Nanobody substitutions against a Parabacteroides DUF3244 protein

The target is a DUF3244 domain-containing protein from Parabacteroides: MKTIKKLGNLILILTISLPCFAKKKVEFKGDFRKWIKTSTSEIPIHGWVEDNNKDLLLEFSTNLGTVQVTVTNSEGEIVYNQSIVTKPSVVISLDEEIREGATVSITDGKNLVYGEI

The starting nanobody, numbered sequentially along its chain, is: QVQLQESGGGLVQAGGSLRLSCTTSGFDISKFYLSWFRQAPGEEREFVGEINGSSGFTRYADSVKGRFTISRDNAKNTFYLQMNSLKTEDTAVYYCARLINIIAGRRVTEGYDPWGQGTQVTVSS

This is the structural model for those sequences.
Amino acid sequence: MKTIKKLGNLILILTISLPCFAKKKVEFKGDFRKWIKTSTSEIPIHGWVEDNNKDLLLEFSTNLGTVQVTVTNSEGEIVYNQSIVTKPSVVISLDEEIREGATVSITDGKNLVYGEI
Amino acid sequence: QVQLQESGGGLVQAGGSLRLSCTTSGFDISKFYLSWFRQAPGEEREFVGEINGSSGFTRYADSVKGRFTISRDNAKNTFYLQMNSLKTEDTAVYYCARLINIIAGRRVTEGYDPWGQGTQVTVSS
Repeated sequence: MKTIKKLGNLILILTISLPCFAKKKVEFKGDFRKWIKTSTSEIPIHGWVEDNNKDLLLEFSTNLGTVQVTVTNSEGEIVYNQSIVTKPSVVISLDEEIREGATVSITDGKNLVYGEI
Repeated sequence: QVQLQESGGGLVQAGGSLRLSCTTSGFDISKFYLSWFRQAPGEEREFVGEINGSSGFTRYADSVKGRFTISRDNAKNTFYLQMNSLKTEDTAVYYCARLINIIAGRRVTEGYDPWGQGTQVTVSS
């Protein structure tokens, strides 16, 4: 009788996959070279979808001037479209929930970055 | 159904101008990003430019910036590519397309649906 038992490999790191009520991070990618100095290559924009799934928090680590922010839903429809003056923290409220497959685009005409949700 | 059709291609001398039209049906162009691409023989489709159908904001590839202009007429459900100061390097089949998804943080051809059938632009020296 062969019995294969796997006991010791089941480690629980009982962790702590806490149900995180944390905001969902938006990872921006794209062409941002005209927003940064040669001494850094980090994109100066960070984003999160807030817990209510209707607010988009944007953080600008440096002053980028005026940018156009566009949000498209998973069907490709534009559901938000405004020019904003960048501040360290900006909250954008949408009329519909920000669901998986949505995209945020941010541009000043010289730079363009996208975040997928 | 949802359709795009390019028109206005042809033969033009270098330094000349040409205007392409993309007539659409089955959707509201004011709710989408709309793009022009081009493809020279043996090459992949190359992004030319786009218009945000809602705001009218435009963006262009570096190779055409300052020479090409995208505009729209929502009443005709049509958008345009005005090509000025044409170069022989602009010779290609030009396509219009509607953006549906940005994939892997980029505008890749797989993120567009539908596409037009294309219109030939030939720039002679």

All structures and effects on binding described here are computed predictions, not measurements.

The first candidate, N52S+R107L, ranks worse than the starting design, which remains the reference for comparison. In that design, binder Asn52 in CDR2 hydrogen-bonds to target Thr70 and Asn81, while Arg107 in CDR3 lies against target Tyr114 and hydrogen-bonds to it. Serine may be too short, and leucine's side chain cannot hydrogen-bond, but the candidate's placement is too uncertain to confirm either explanation.

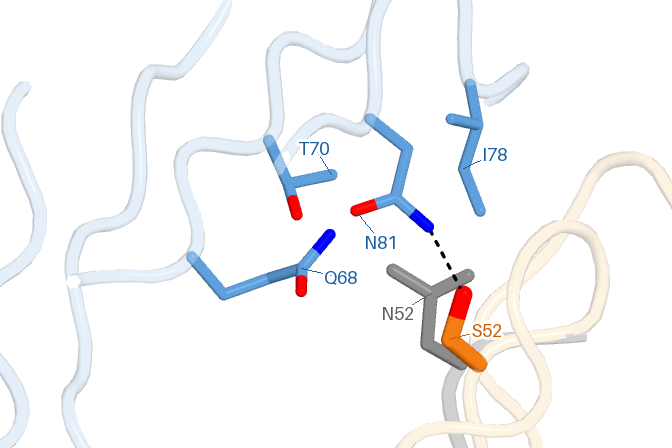
N52S is shown near target Gln68, Thr70, Ile78 and Asn81, with the old side chain gray, the new one orange and the target blue. In every panel, a dashed line is a polar contact in that particular model; the text counts only contacts that most of the models share.

G53K ranks worse. Binder Gly53 in CDR2 only grazes target Ile78, and the lysine version has no reliable predicted arrangement. The loop may need glycine's small size or backbone freedom.

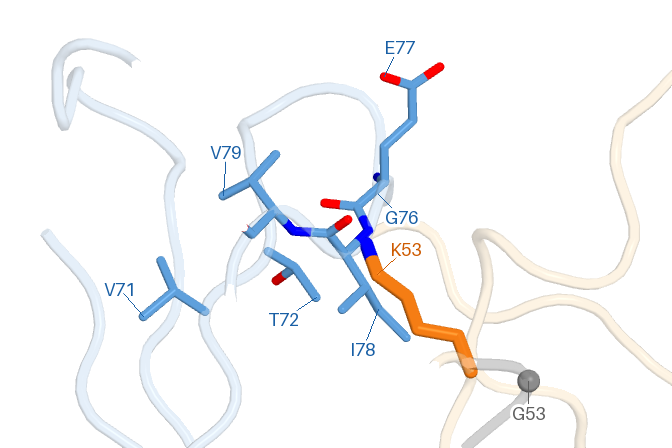
G53K is overlaid on the reference pose, near target Thr72, Glu77 and Ile78.

With S55R, the design ranks worse. Binder Ser55 in CDR2 sits at the fringe of target Gln68 and Asn81. Arginine might be awkward there, but without a dependable model the contacts cannot explain the result.

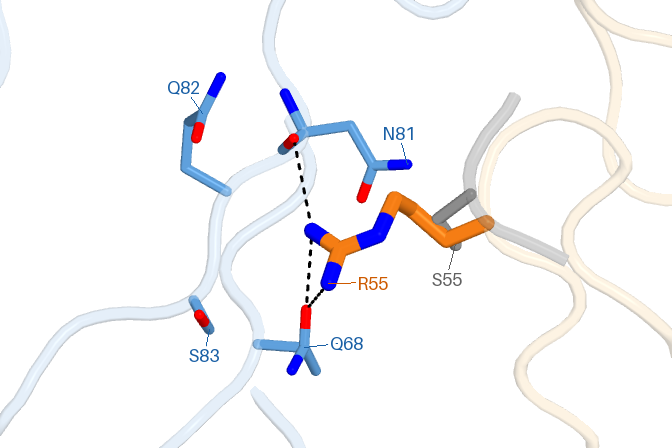
S55R appears beside target Gln68, Asn81, Gln82 and Ser83.

F32Y+S55G ranks worse than the reference. Binder Phe32 in CDR1 originally rests against target Gly76 and Glu77. Tyrosine adds a hydroxyl to that ring, while glycine may loosen CDR2. The resulting complex is uncertain, and neither substitution can be singled out.

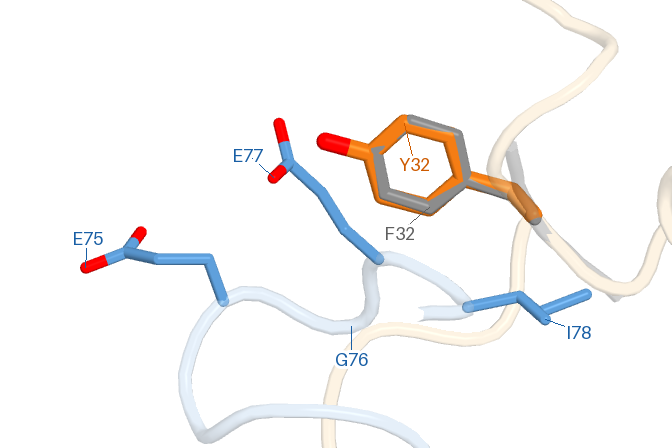
F32Y is superimposed on the reference pose, alongside target Glu75 through Ile78.

The pair F32N+I102Y ranks worse. It removes the binder's ring from target Gly76 and Glu77 and enlarges CDR3 residue Ile102, which lies against target Thr103 and Tyr114. Either could spoil the fit, although the new contacts cannot be read reliably.

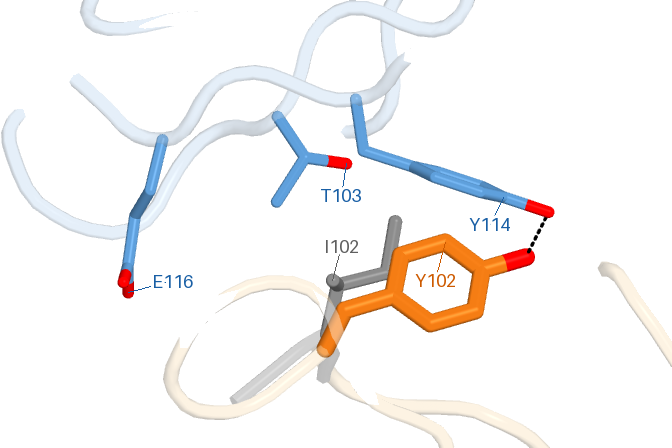
I102Y is shown with target Thr103, Tyr114 and Glu116.

F32I+A104K ranks worse, leaving the starting design as the reference. Isoleucine replaces the binder's flat ring with a branched chain. In CDR3, Ala104 hydrogen-bonds to target Glu116 through the backbone. Lysine might seem a natural partner for that glutamate, but no trustworthy pose emerges to support the pairing.

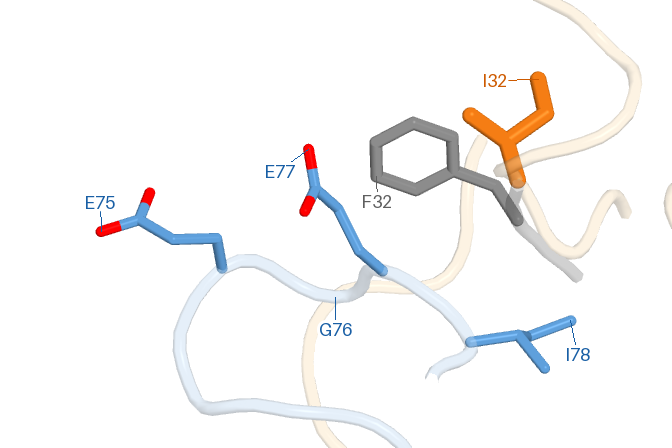
F32I is laid onto the reference pose, beside target Glu75 through Ile78.

S54R+I102P ranks far better and becomes the reference. In CDR2, Arg54 keeps serine's contact with target Ile78, exchanges a hydrogen bond to Asn81 for one to the Val79 backbone, and reaches Tyr80. Binder Pro102 retains target Thr103 but gives up Tyr114. Its neighbor Ile103 now meets target Thr103, Tyr114 and Gly115, while binder Gly105 loses a backbone hydrogen bond to target Glu116. Proline may set CDR3 in a more suitable shape, though either substitution could account for the gain.

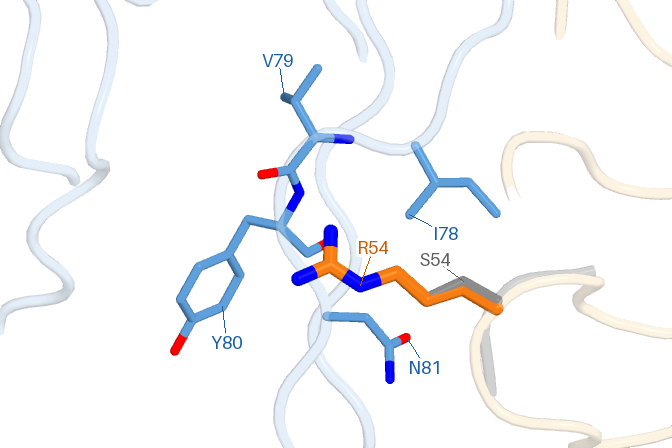
S54R is drawn with target Ile78, Val79, Tyr80 and Asn81.

Against this reference, F32Y+L99Q ranks worse. Binder Tyr32 keeps phenylalanine's contacts with target Gly76 and Glu77, and CDR3 position 99 only brushes Gly76 before and after. Binder Ile103 loses contact with target Gly115, but the substituted sites themselves offer no clear explanation.

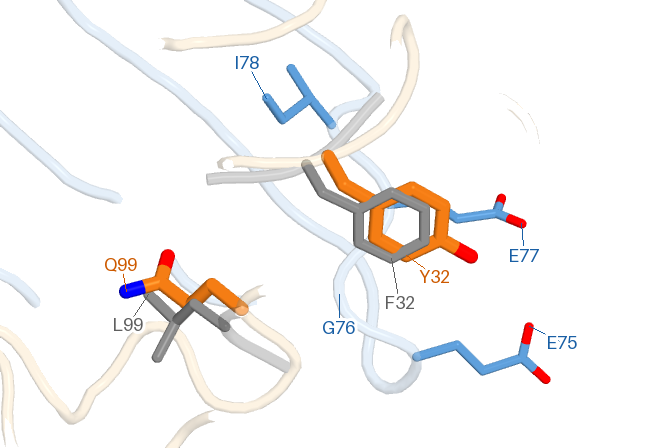
F32Y+L99Q is shown near target Glu75 through Ile78.

Y33F+R54K ranks far better, and both substitutions are carried forward. Binder Phe33 in CDR1 loses tyrosine's hydrogen bond to target Thr70, but still rests on Thr70 and Ile78 and also meets Thr72. Binder Lys54 keeps target Ile78 while giving up Val79 and Tyr80. A plain ring may suit the threonine methyl groups and the isoleucine, though its contribution is not isolated. Losing hydrogen bonds need not lower a design's rank.

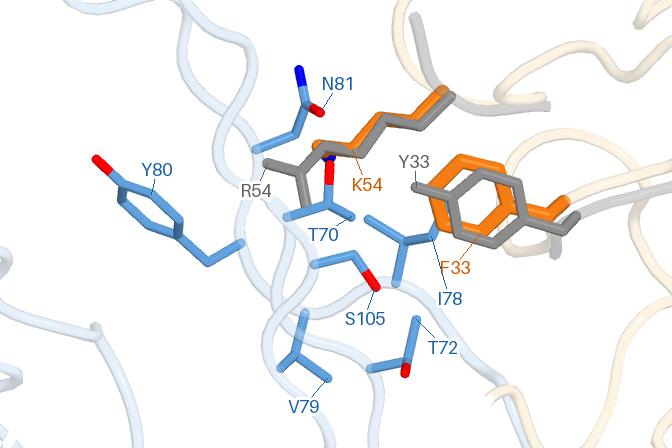
Y33F+R54K appears with target Thr70, Thr72 and Ile78 through Asn81.

R106H ranks better and joins the reference. Binder Arg106 in CDR3 has no consistent partner, whereas histidine hydrogen-bonds to target Ser105 and lies against Leu112. Its compact, polar ring plausibly suits a hydroxyl beside a hydrophobic side chain. Elsewhere, binder Asn52 gains a hydrogen bond to target Thr70, binder Pro102 reaches target Thr72, and binder Ile103 gains a backbone hydrogen bond to target Lys29.

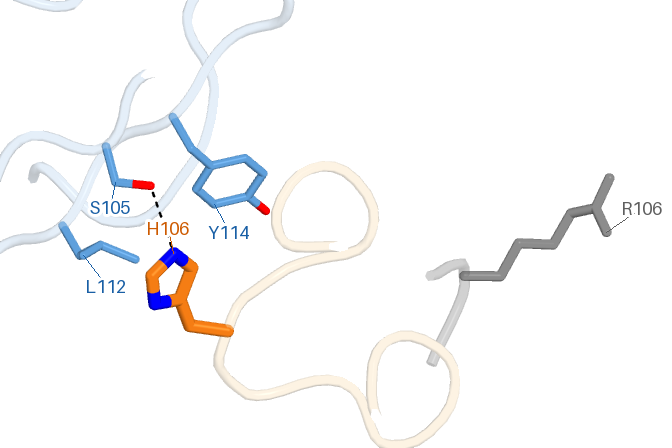
R106H is shown with target Ser105, Leu112 and Tyr114, with the old binder laid onto the new pose.

The candidate F57S+H106L ranks far worse. Binder Phe57 in CDR2 covers target Gln68, Thr107, Asp108 and Gly109, while serine makes no lasting contact. Binder Leu106 meets target Tyr114 in place of Ser105 and Leu112. Binder Arg59 also loses target Gly109 and Leu112, and binder Asn52 its bond to target Thr70. New packing by binder Lys31 and Ile103 apparently cannot offset the combined losses.

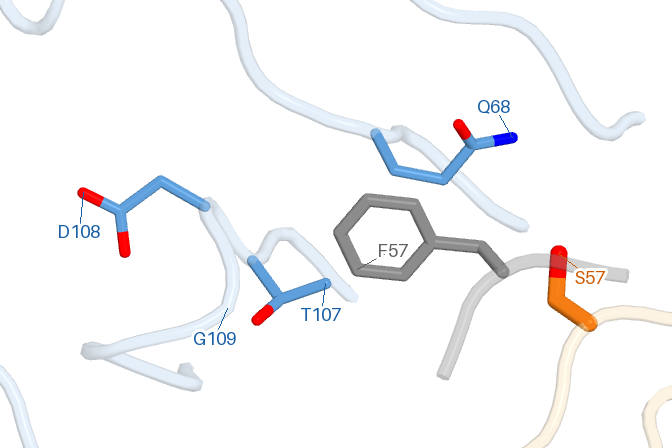
F57S is drawn beside target Gln68, Thr107, Asp108 and Gly109.

F57N+P102S ranks far worse. Binder Asn57 merely skims target Gln68, and binder Ser102 keeps target Thr103 but loses Thr72. Other losses include the salt bridge from binder framework residue Asp62 to target Lys34. Both substitutions replace nonpolar rings with small polar groups, so reduced packing is a plausible cause.

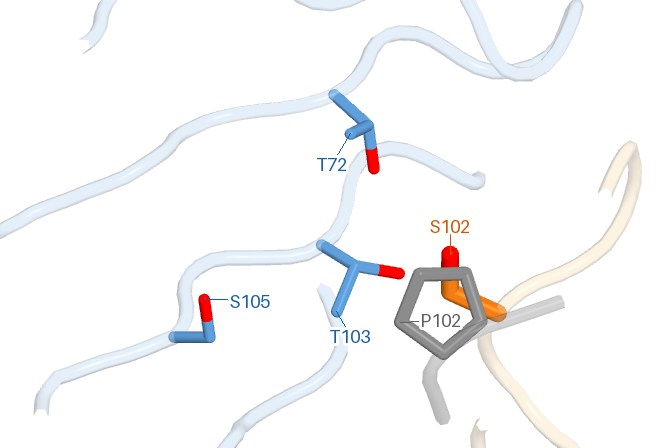
P102S is shown with target Thr72, Thr103 and Ser105.

K31R+I103G ranks about the same and is not kept. In CDR1, Arg31 preserves lysine's backbone-to-backbone hydrogen bond with target Ile78 and adds a salt bridge to Glu77. Binder Gly103 loses isoleucine's packing against target Lys29, Gly115 and Glu116, and its backbone hydrogen bond moves from target Lys29 to Thr103. The effects may cancel, or both may be small.

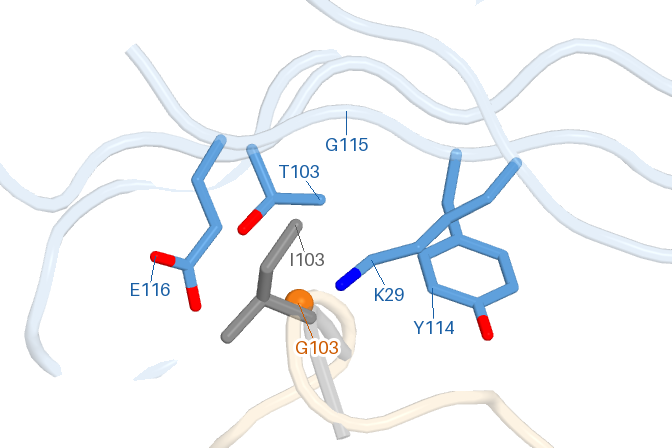
I103G appears among target Lys29, Thr103, Tyr114, Gly115 and Glu116.

With K31Y+P102S, the design ranks far worse. The binder shifts on the target, neither substituted residue holds a steady contact, and binder Ile103 stops packing against target Lys29. Both candidates containing P102S fare badly, which suggests that proline matters, although each carries another substitution.

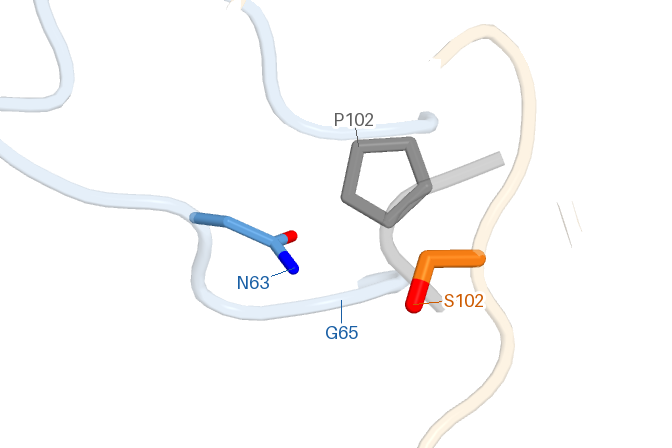
P102S is shown with target Asn63 and Gly65, with the old binder laid onto the new pose.

K31H leaves the ranking about level, so the reference stands. Binder His31 keeps the backbone bond with target Ile78 and adds packing and a hydrogen bond to Glu77. As with arginine, the shared backbone interaction seems to matter more than the extra side-chain contacts.

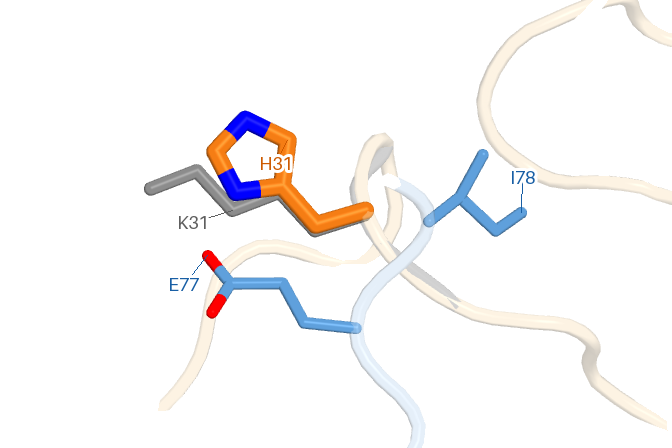
K31H is drawn next to target Glu77 and Ile78.

The best design overall carries Y33F+S54K+I102P+R106H, ranks far better than the start and has a confidently predicted interface: QVQLQESGGGLVQAGGSLRLSCTTSGFDISKFFLSWFRQAPGEEREFVGEINGKSGFTRYADSVKGRFTISRDNAKNTFYLQMNSLKTEDTAVYYCARLINPIAGHRVTEGYDPWGQGTQVTVSS

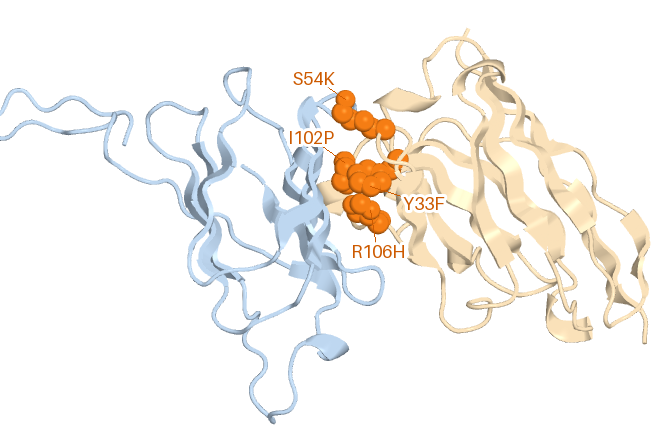
The whole final complex shows the target in pale blue and the binder in pale orange, with side chains that differ from the start as orange spheres.

Against this target, the predictions favor aromatic packing supported by well-placed polar contacts. Binder Phe32 rests on target Gly76 and Glu77, binder Phe33 on target Thr70, Thr72 and Ile78, and binder Phe57 on target Gln68 and Thr107 through Gly109. Around them, binder Asn52 hydrogen-bonds to target Thr70 and Asn81, the long binder side chains Lys54 and Arg59 add packing, and binder Asp62 pairs with target Lys34. Binder position 31 holds target Ile78 through its backbone, whether it is lysine, arginine or histidine.

In CDR3, the predictions favor a rigid proline at 102 against target Thr72 and Thr103, followed by Ile103, whose side chain may be dispensable. Histidine at binder position 106, facing target Ser105 and Leu112, is the only improvement traced to a single substitution.

The predictions disfavor long, positive side chains at binder positions 53 and 55, at least in the starting design. On the less direct evidence of paired substitutions, they also argue against replacing binder Phe32, or putting small polar residues in place of Phe57 or Pro102.